# Fitting a nanobody to a UPF0738 protein

The target is AZI98_06620, a UPF0738 family protein from Bacillaceae. The site spans several beta strands and their neighboring helices and loops, with a mix of hydrophobic, polar and charged side chains.

Target sequence: MKKRIKVLAVSKTEGKLLLETEHVHDAGNLAAKGQMLVDSDQFSFIYILDNGEDFFYIDLSSDIWPHLKEAKNEELPVYAKVGEKEILLTQFHEELEFLLENIKGNANYGEEMEKMVESVFY

The binder is a nanobody of 119 residues, with binding loops CDR1, CDR2 and CDR3.

Starting sequence: EVQLVESGGGLVQPGRSLTLSCAASGFTISYLVMGWYRQAPGKQRELVAAILGGDIYYADSVKGRFTISRDNAKNSIYLQMNSLRPEDTALYYCARLLLLFKSGGALYWGQGTQVTVSS

All structures and outcomes here come from computation, not experiment. Numbering is sequential along each chain, with no antibody scheme applied. Each step edits the binder and compares it with the parent, the best design so far.

## CDR3 and the target's acidic stretch

Step 1 pairs p.Gly53Ser with p.Lys102Asn, and the binder is predicted to bind less avidly. In the parent, CDR2's Gly53 only grazes target Phe55, while CDR3's Lys102 forms a salt bridge with target Asp41. Shorter, neutral asparagine cannot supply that charge pairing. This is a plausible cause, though the variant has no reliable pose and either edit could contribute.

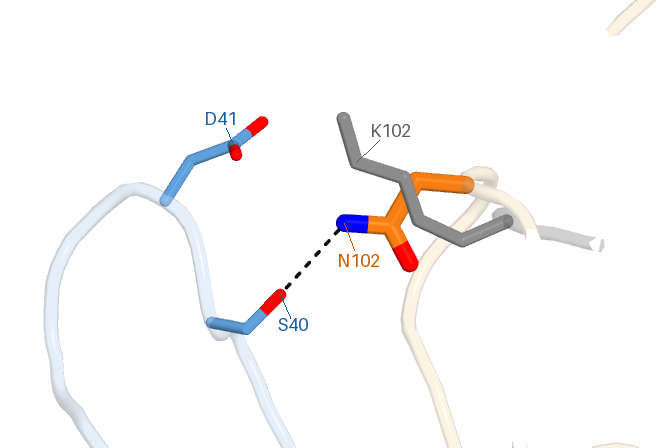
The p.Lys102Asn edit, with the old side chain in gray, the new one in orange, and target Ser40 and Asp41 in blue. In every panel, a dashed line is a polar contact in that particular model; only those that persist from model to model count as bonds in the text.

Step 2 combines p.Arg96Thr and p.Gly104His. All told, this variant is expected to bind more weakly. Both CDR3 positions make only glancing contact in the parent, Arg96 with target Gln35 and Glu95, and Gly104 with target Asn108. Losing glycine's flexibility might strain the loop, but the variant's placement is uncertain and the contacts offer no clear explanation.

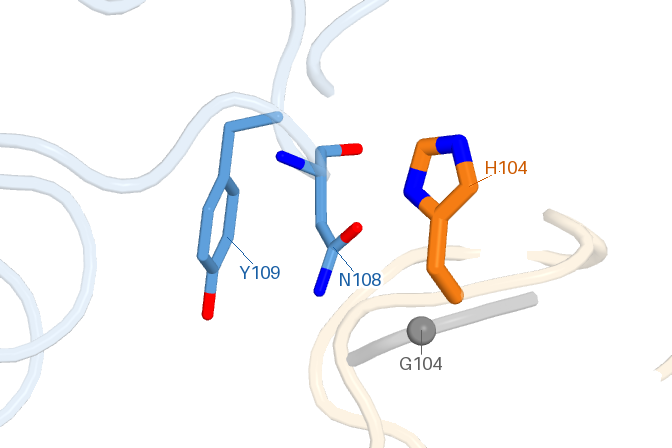
The p.Gly104His edit beside target Asn108 and Tyr109.

In step 3, under p.Leu100Asp and p.Gly104Ala, predicted binding is severely impaired. The parent's Leu100 rests against target Met1 and Asp39, and its backbone hydrogen bonds to that of target Val38. Aspartate would shrink the packing surface and put a negative charge beside Asp39. No trustworthy pose emerges to check this, and the added methyl at binder position 104 may also matter.

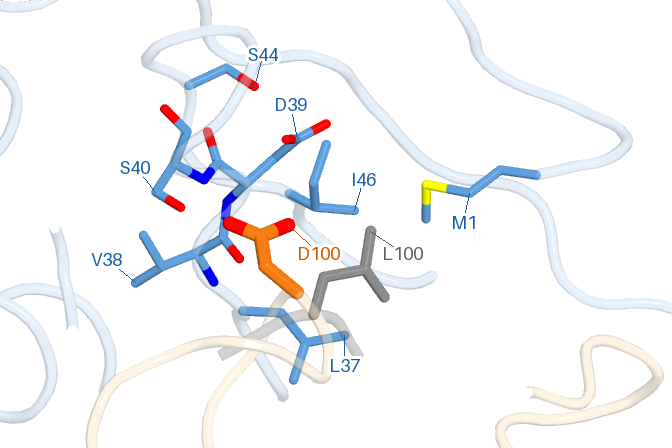
The p.Leu100Asp edit laid onto the parent's pose, near target Met1, Leu37, Val38 and Asp39.

Step 4 brings p.Lys102Glu and p.Gly104Asn, which sharply weaken computed affinity. The complex is poorly defined, but glutamate would turn the attraction to target Asp41 into repulsion. That fits a larger setback than in step 1, although the binder also gives up Gly104 near target Asn108.

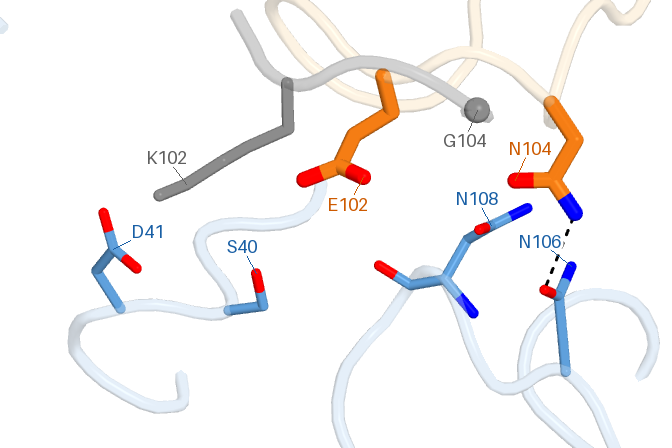
The p.Lys102Glu and p.Gly104Asn edits with target Ser40, Asp41, Asn106 and Asn108.

With p.Tyr31Gln and p.Leu100Lys in step 5, the binder is predicted to bind far less avidly. CDR1 loses an aromatic ring that lies against target Lys33 and Phe55, while CDR3 trades a hydrophobic contact with target Met1 for a charged side chain. Lost packing in either loop could explain why no convincing pose is found. The starting design remains the parent.

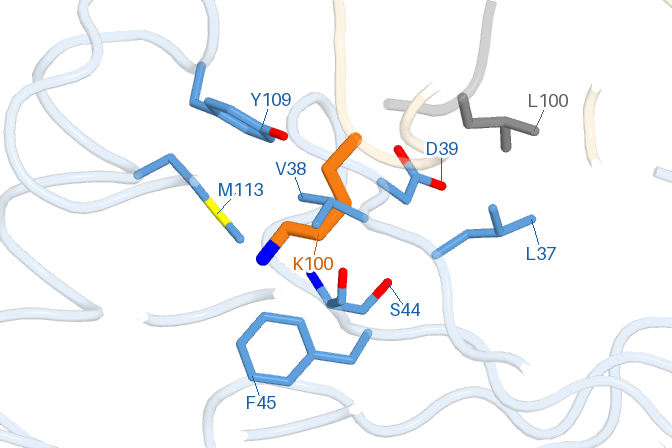
The p.Leu100Lys edit laid onto the parent's pose, near target Leu37, Val38, Asp39 and Tyr109.

## Along the strand around target Val38

Step 6 makes p.Gly53Ala and p.Leu99Asp. Overall, the variant is expected to bind more strongly. Like the leucine before it, binder Asp99 nestles against target Val38 and Tyr109, but it adds hydrogen bonds to the backbone and side chain of target Ser40. That serine sits at the start of a helix, where exposed backbone NH groups often welcome a carboxylate.

In CDR2, Ala53 makes no lasting contact, and Leu52 exchanges contact with target Phe55 for target Leu37. The new hydrogen bonds offer a likely explanation, but the edits are not tested separately. Both carry forward.

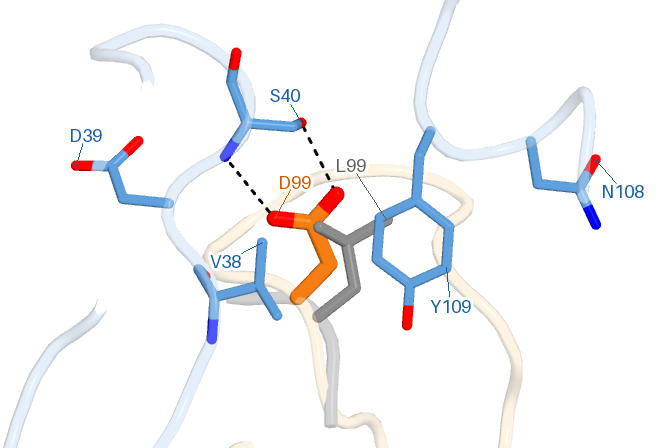
The p.Leu99Asp edit among target Val38, Asp39, Ser40 and Tyr109.

In step 7, modelled binding under p.Leu98Pro and p.Gly105Ala is greatly impaired. The parent's Leu98 hydrogen bonds to target Val38, backbone to backbone, and leans on the target's helical Phe98, Leu99 and Asn102. Proline lacks a backbone NH and restricts the chain's shape, so it could disrupt this pairing. With no dependable pose, the effect of binder Ala105 near target Tyr109 stays unclear.

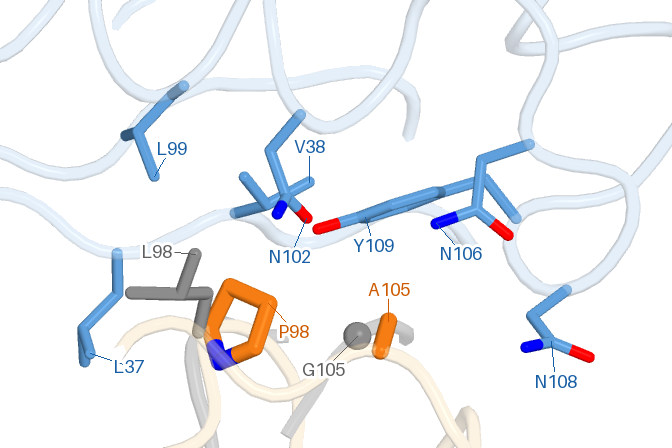
The p.Leu98Pro and p.Gly105Ala edits with target Val38, Leu99, Asn102 and Tyr109.

Step 8, p.Leu100Ser alone, weakens predicted affinity. The parent's leucine lies across target Met1, Leu37 and Asp39, whereas the variant cannot be placed with confidence. Serine could in principle keep the backbone bond to target Val38, so the loss suggests that leucine's hydrophobic bulk matters, consistent with the aspartate and lysine variants.

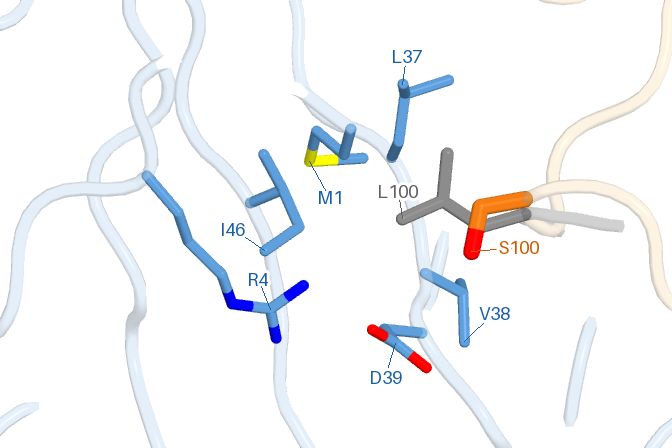
The p.Leu100Ser edit beside target Met1, Leu37, Val38 and Asp39.

## Beside target Gln35 and Tyr109

With step 9's p.Leu32Phe and p.Leu97Ile, the binder is expected to bind much less avidly. In the parent, CDR1's Leu32 just brushes target Gln35, and CDR3's Leu97 skims target Leu37. Such light contacts do not explain why the variant lacks a settled pose. The larger ring or the beta-branched isoleucine might disturb the loops themselves.

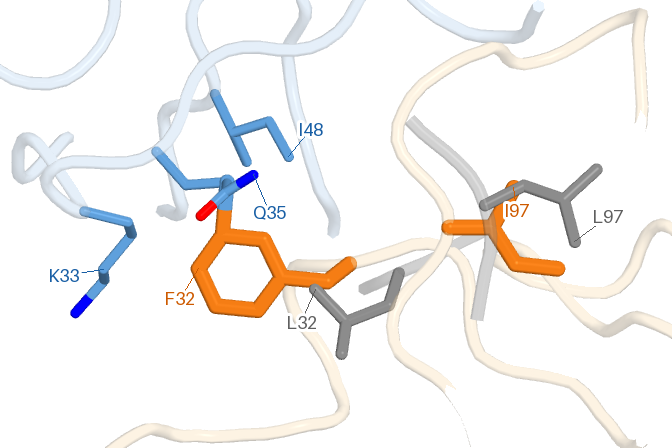
The p.Leu32Phe and p.Leu97Ile edits with target Lys33, Gln35 and Ile48.

Step 10 is p.Leu32Met, and on balance this variant is predicted to bind about as well as the parent. Methionine keeps leucine's faint contact with target Gln35, suggesting that a flexible side chain of similar size is tolerated but adds little. The step 6 design stays the parent.

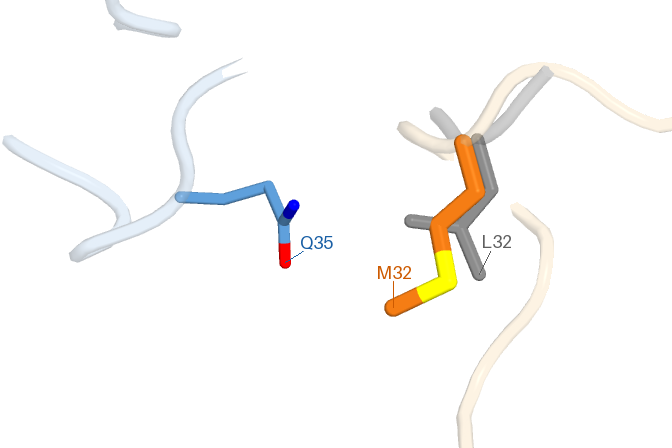
The p.Leu32Met edit next to target Gln35.

In step 11, computed binding under p.Gly105Thr is improved. Where glycine hardly reaches target Tyr109, threonine packs against it, plausibly filling spare room between CDR3 and the aromatic ring. Elsewhere, binder Ser30 meets target Phe55 and binder Tyr31 meets target Ile48, while binder Leu52 and Lys102 lose their packing on target Leu37 and Asp41, respectively. This variant becomes the parent.

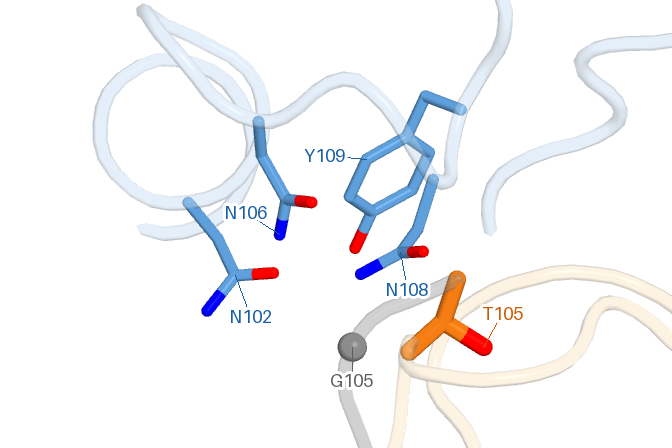
The p.Gly105Thr edit with target Asn102, Asn106, Asn108 and Tyr109.

## CDR1 and the surface around target Phe55

Step 12 introduces p.Ser30Asp and p.Arg96Ser, which lower predicted affinity. Binder Asp30 still sits against target Phe55. The parent's Arg96, however, now hydrogen bonds to target Gln35, and the much shorter serine holds no regular contact. Losing that reach is a reasonable explanation, though aspartate may share the blame.

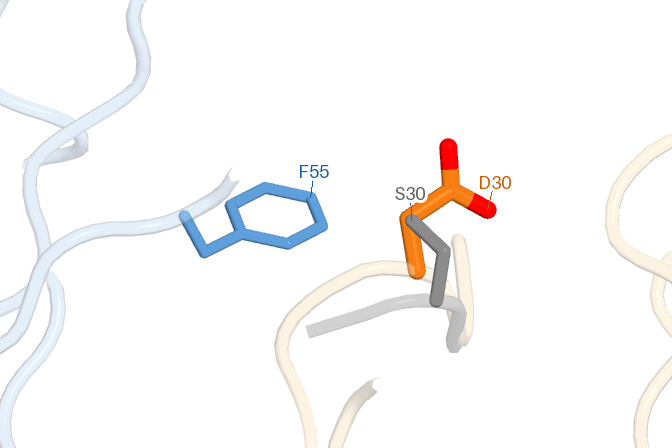
The p.Ser30Asp edit beside target Phe55.

With p.Ser30Thr and p.Leu98Phe in step 13, the binder is expected to bind less avidly. Binder Phe98 keeps the backbone bond to target Val38 and the packing on target Phe98 and Leu99, but loses target Asn102. Binder Thr30 only skims target Phe55.

Meanwhile, binder Tyr31 leaves target Gln35 to pack against and hydrogen bond with target Asp50, and binder Ala53 reaches target Phe55. These gains apparently do not offset a poorer fit at one or both edited positions, and the parent stands.

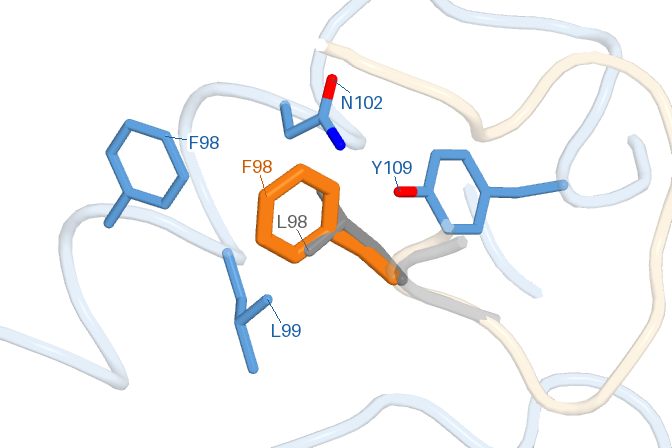
The p.Leu98Phe edit among target Phe98, Leu99, Asn102 and Tyr109.

Step 14 pairs p.Ser30Glu with p.Ala53Gly. All told, the variant is predicted to bind far more strongly. The edited residues' own contacts do not explain this: Glu30 gives up packing on target Phe55 and approaches the like-charged target Asp50, while the restored Gly53 merely grazes that phenylalanine.

The benefit may lie next door. Binder Tyr31 gains packing and a hydrogen bond with target Asp50, and binder Leu32 settles against target Gln35, although binder Val33 loses target Leu37. Step 13 also has the Asp50 bond, so that alone is no guarantee. Both edits carry forward, with their separate shares unknown.

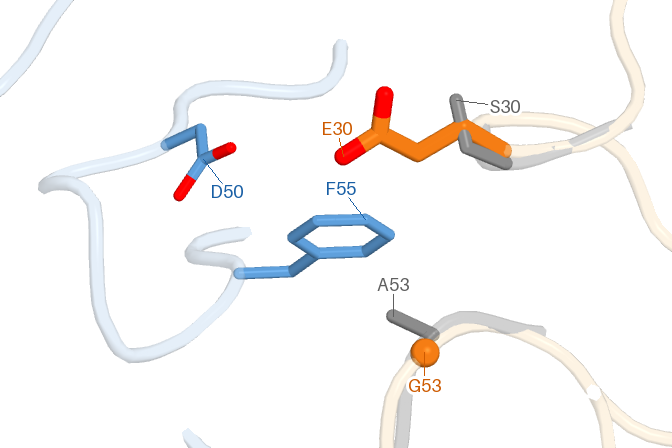
The p.Ser30Glu and p.Ala53Gly edits near target Asp50 and Phe55, with the old binder laid onto the new pose.

## Facing target Asp41 and Asp50

In step 15, modelled binding under p.Lys102Ile is impaired. The parent's lysine forms a salt bridge with target Asp41 and hydrogen bonds to target Ser40 and the backbone of target Tyr109. Isoleucine simply rests on Ser40, and binder Asp99 and Leu100 also lose some packing. Together with the asparagine and glutamate variants, this points to a preference for a long, positively charged hydrogen bond donor. Lysine stays.

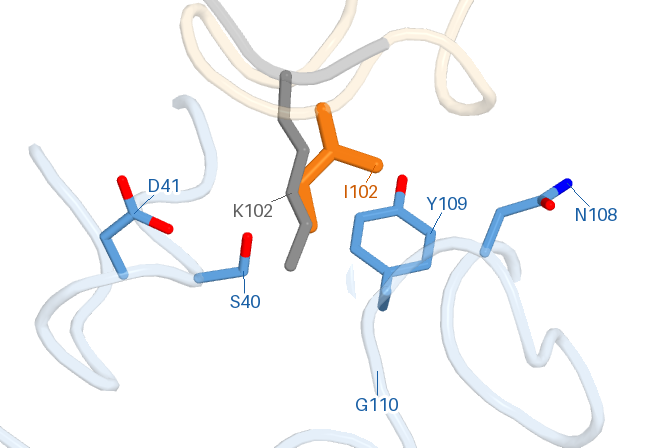
The p.Lys102Ile edit with target Ser40, Asp41 and Tyr109.

Step 16, p.Tyr31Asp, greatly weakens predicted affinity. The parent's tyrosine spreads across target Lys33, Gln35, Ile48, Asp50 and Phe55, and hydrogen bonds to Asp50. Of these partners, aspartate retains only Lys33 and Phe55, and binder Leu52 also slips off Phe55. A new salt bridge to target Lys33 seems poor compensation for the ring's broad footprint, so the edit is dropped.

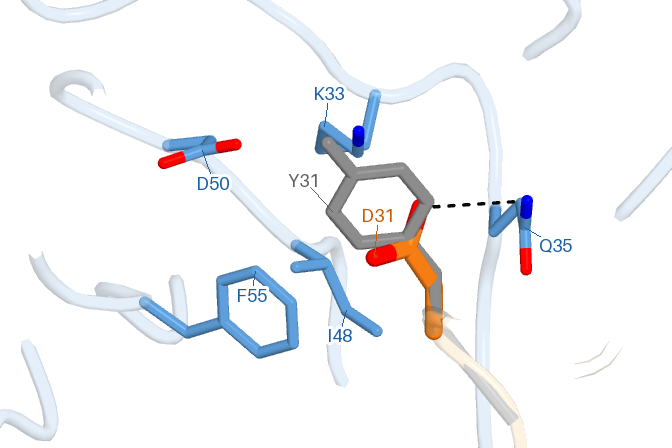
The p.Tyr31Asp edit among target Lys33, Gln35, Ile48, Asp50 and Phe55.

## The whole interface

The best design in the series comes from step 14. It differs from the start by p.Ser30Glu, p.Leu99Asp and p.Gly105Thr, and is predicted to bind far better, with a confidently modelled interface.

Final sequence: EVQLVESGGGLVQPGRSLTLSCAASGFTIEYLVMGWYRQAPGKQRELVAAILGGDIYYADSVKGRFTISRDNAKNSIYLQMNSLRPEDTALYYCARLLDLFKSGTALYWGQGTQVTVSS

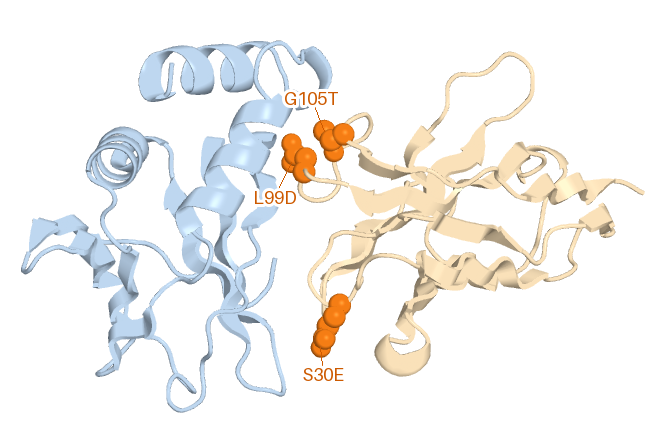
The final complex, with the target in pale blue, the binder in pale orange, and side chains that differ from the start as orange spheres.

The predictions favor a CDR3 that pairs its backbone with target Val38, with leucines at binder positions 98 and 100 for hydrophobic packing. Around these, they favor Lys102 facing target Asp41, Thr105 against target Tyr109 and, on the evidence of a paired edit, Asp99 hydrogen bonding to target Ser40.

In CDR1, they favor aromatic Tyr31 and accept leucine or methionine at position 32. Binder Glu30 and Gly53 are supported only as a pair. Binder Leu52, Asp55 and Leu107 also contact the target but are never varied.

The predictions disfavor small or charged replacements for binder Leu100, removing Lys102's positive charge, and trading Tyr31's ring for a salt bridge. Replacing binder Arg96, Leu98 or Gly104 also looks risky, as does combining Phe32 with Ile97, although that evidence comes only from paired edits.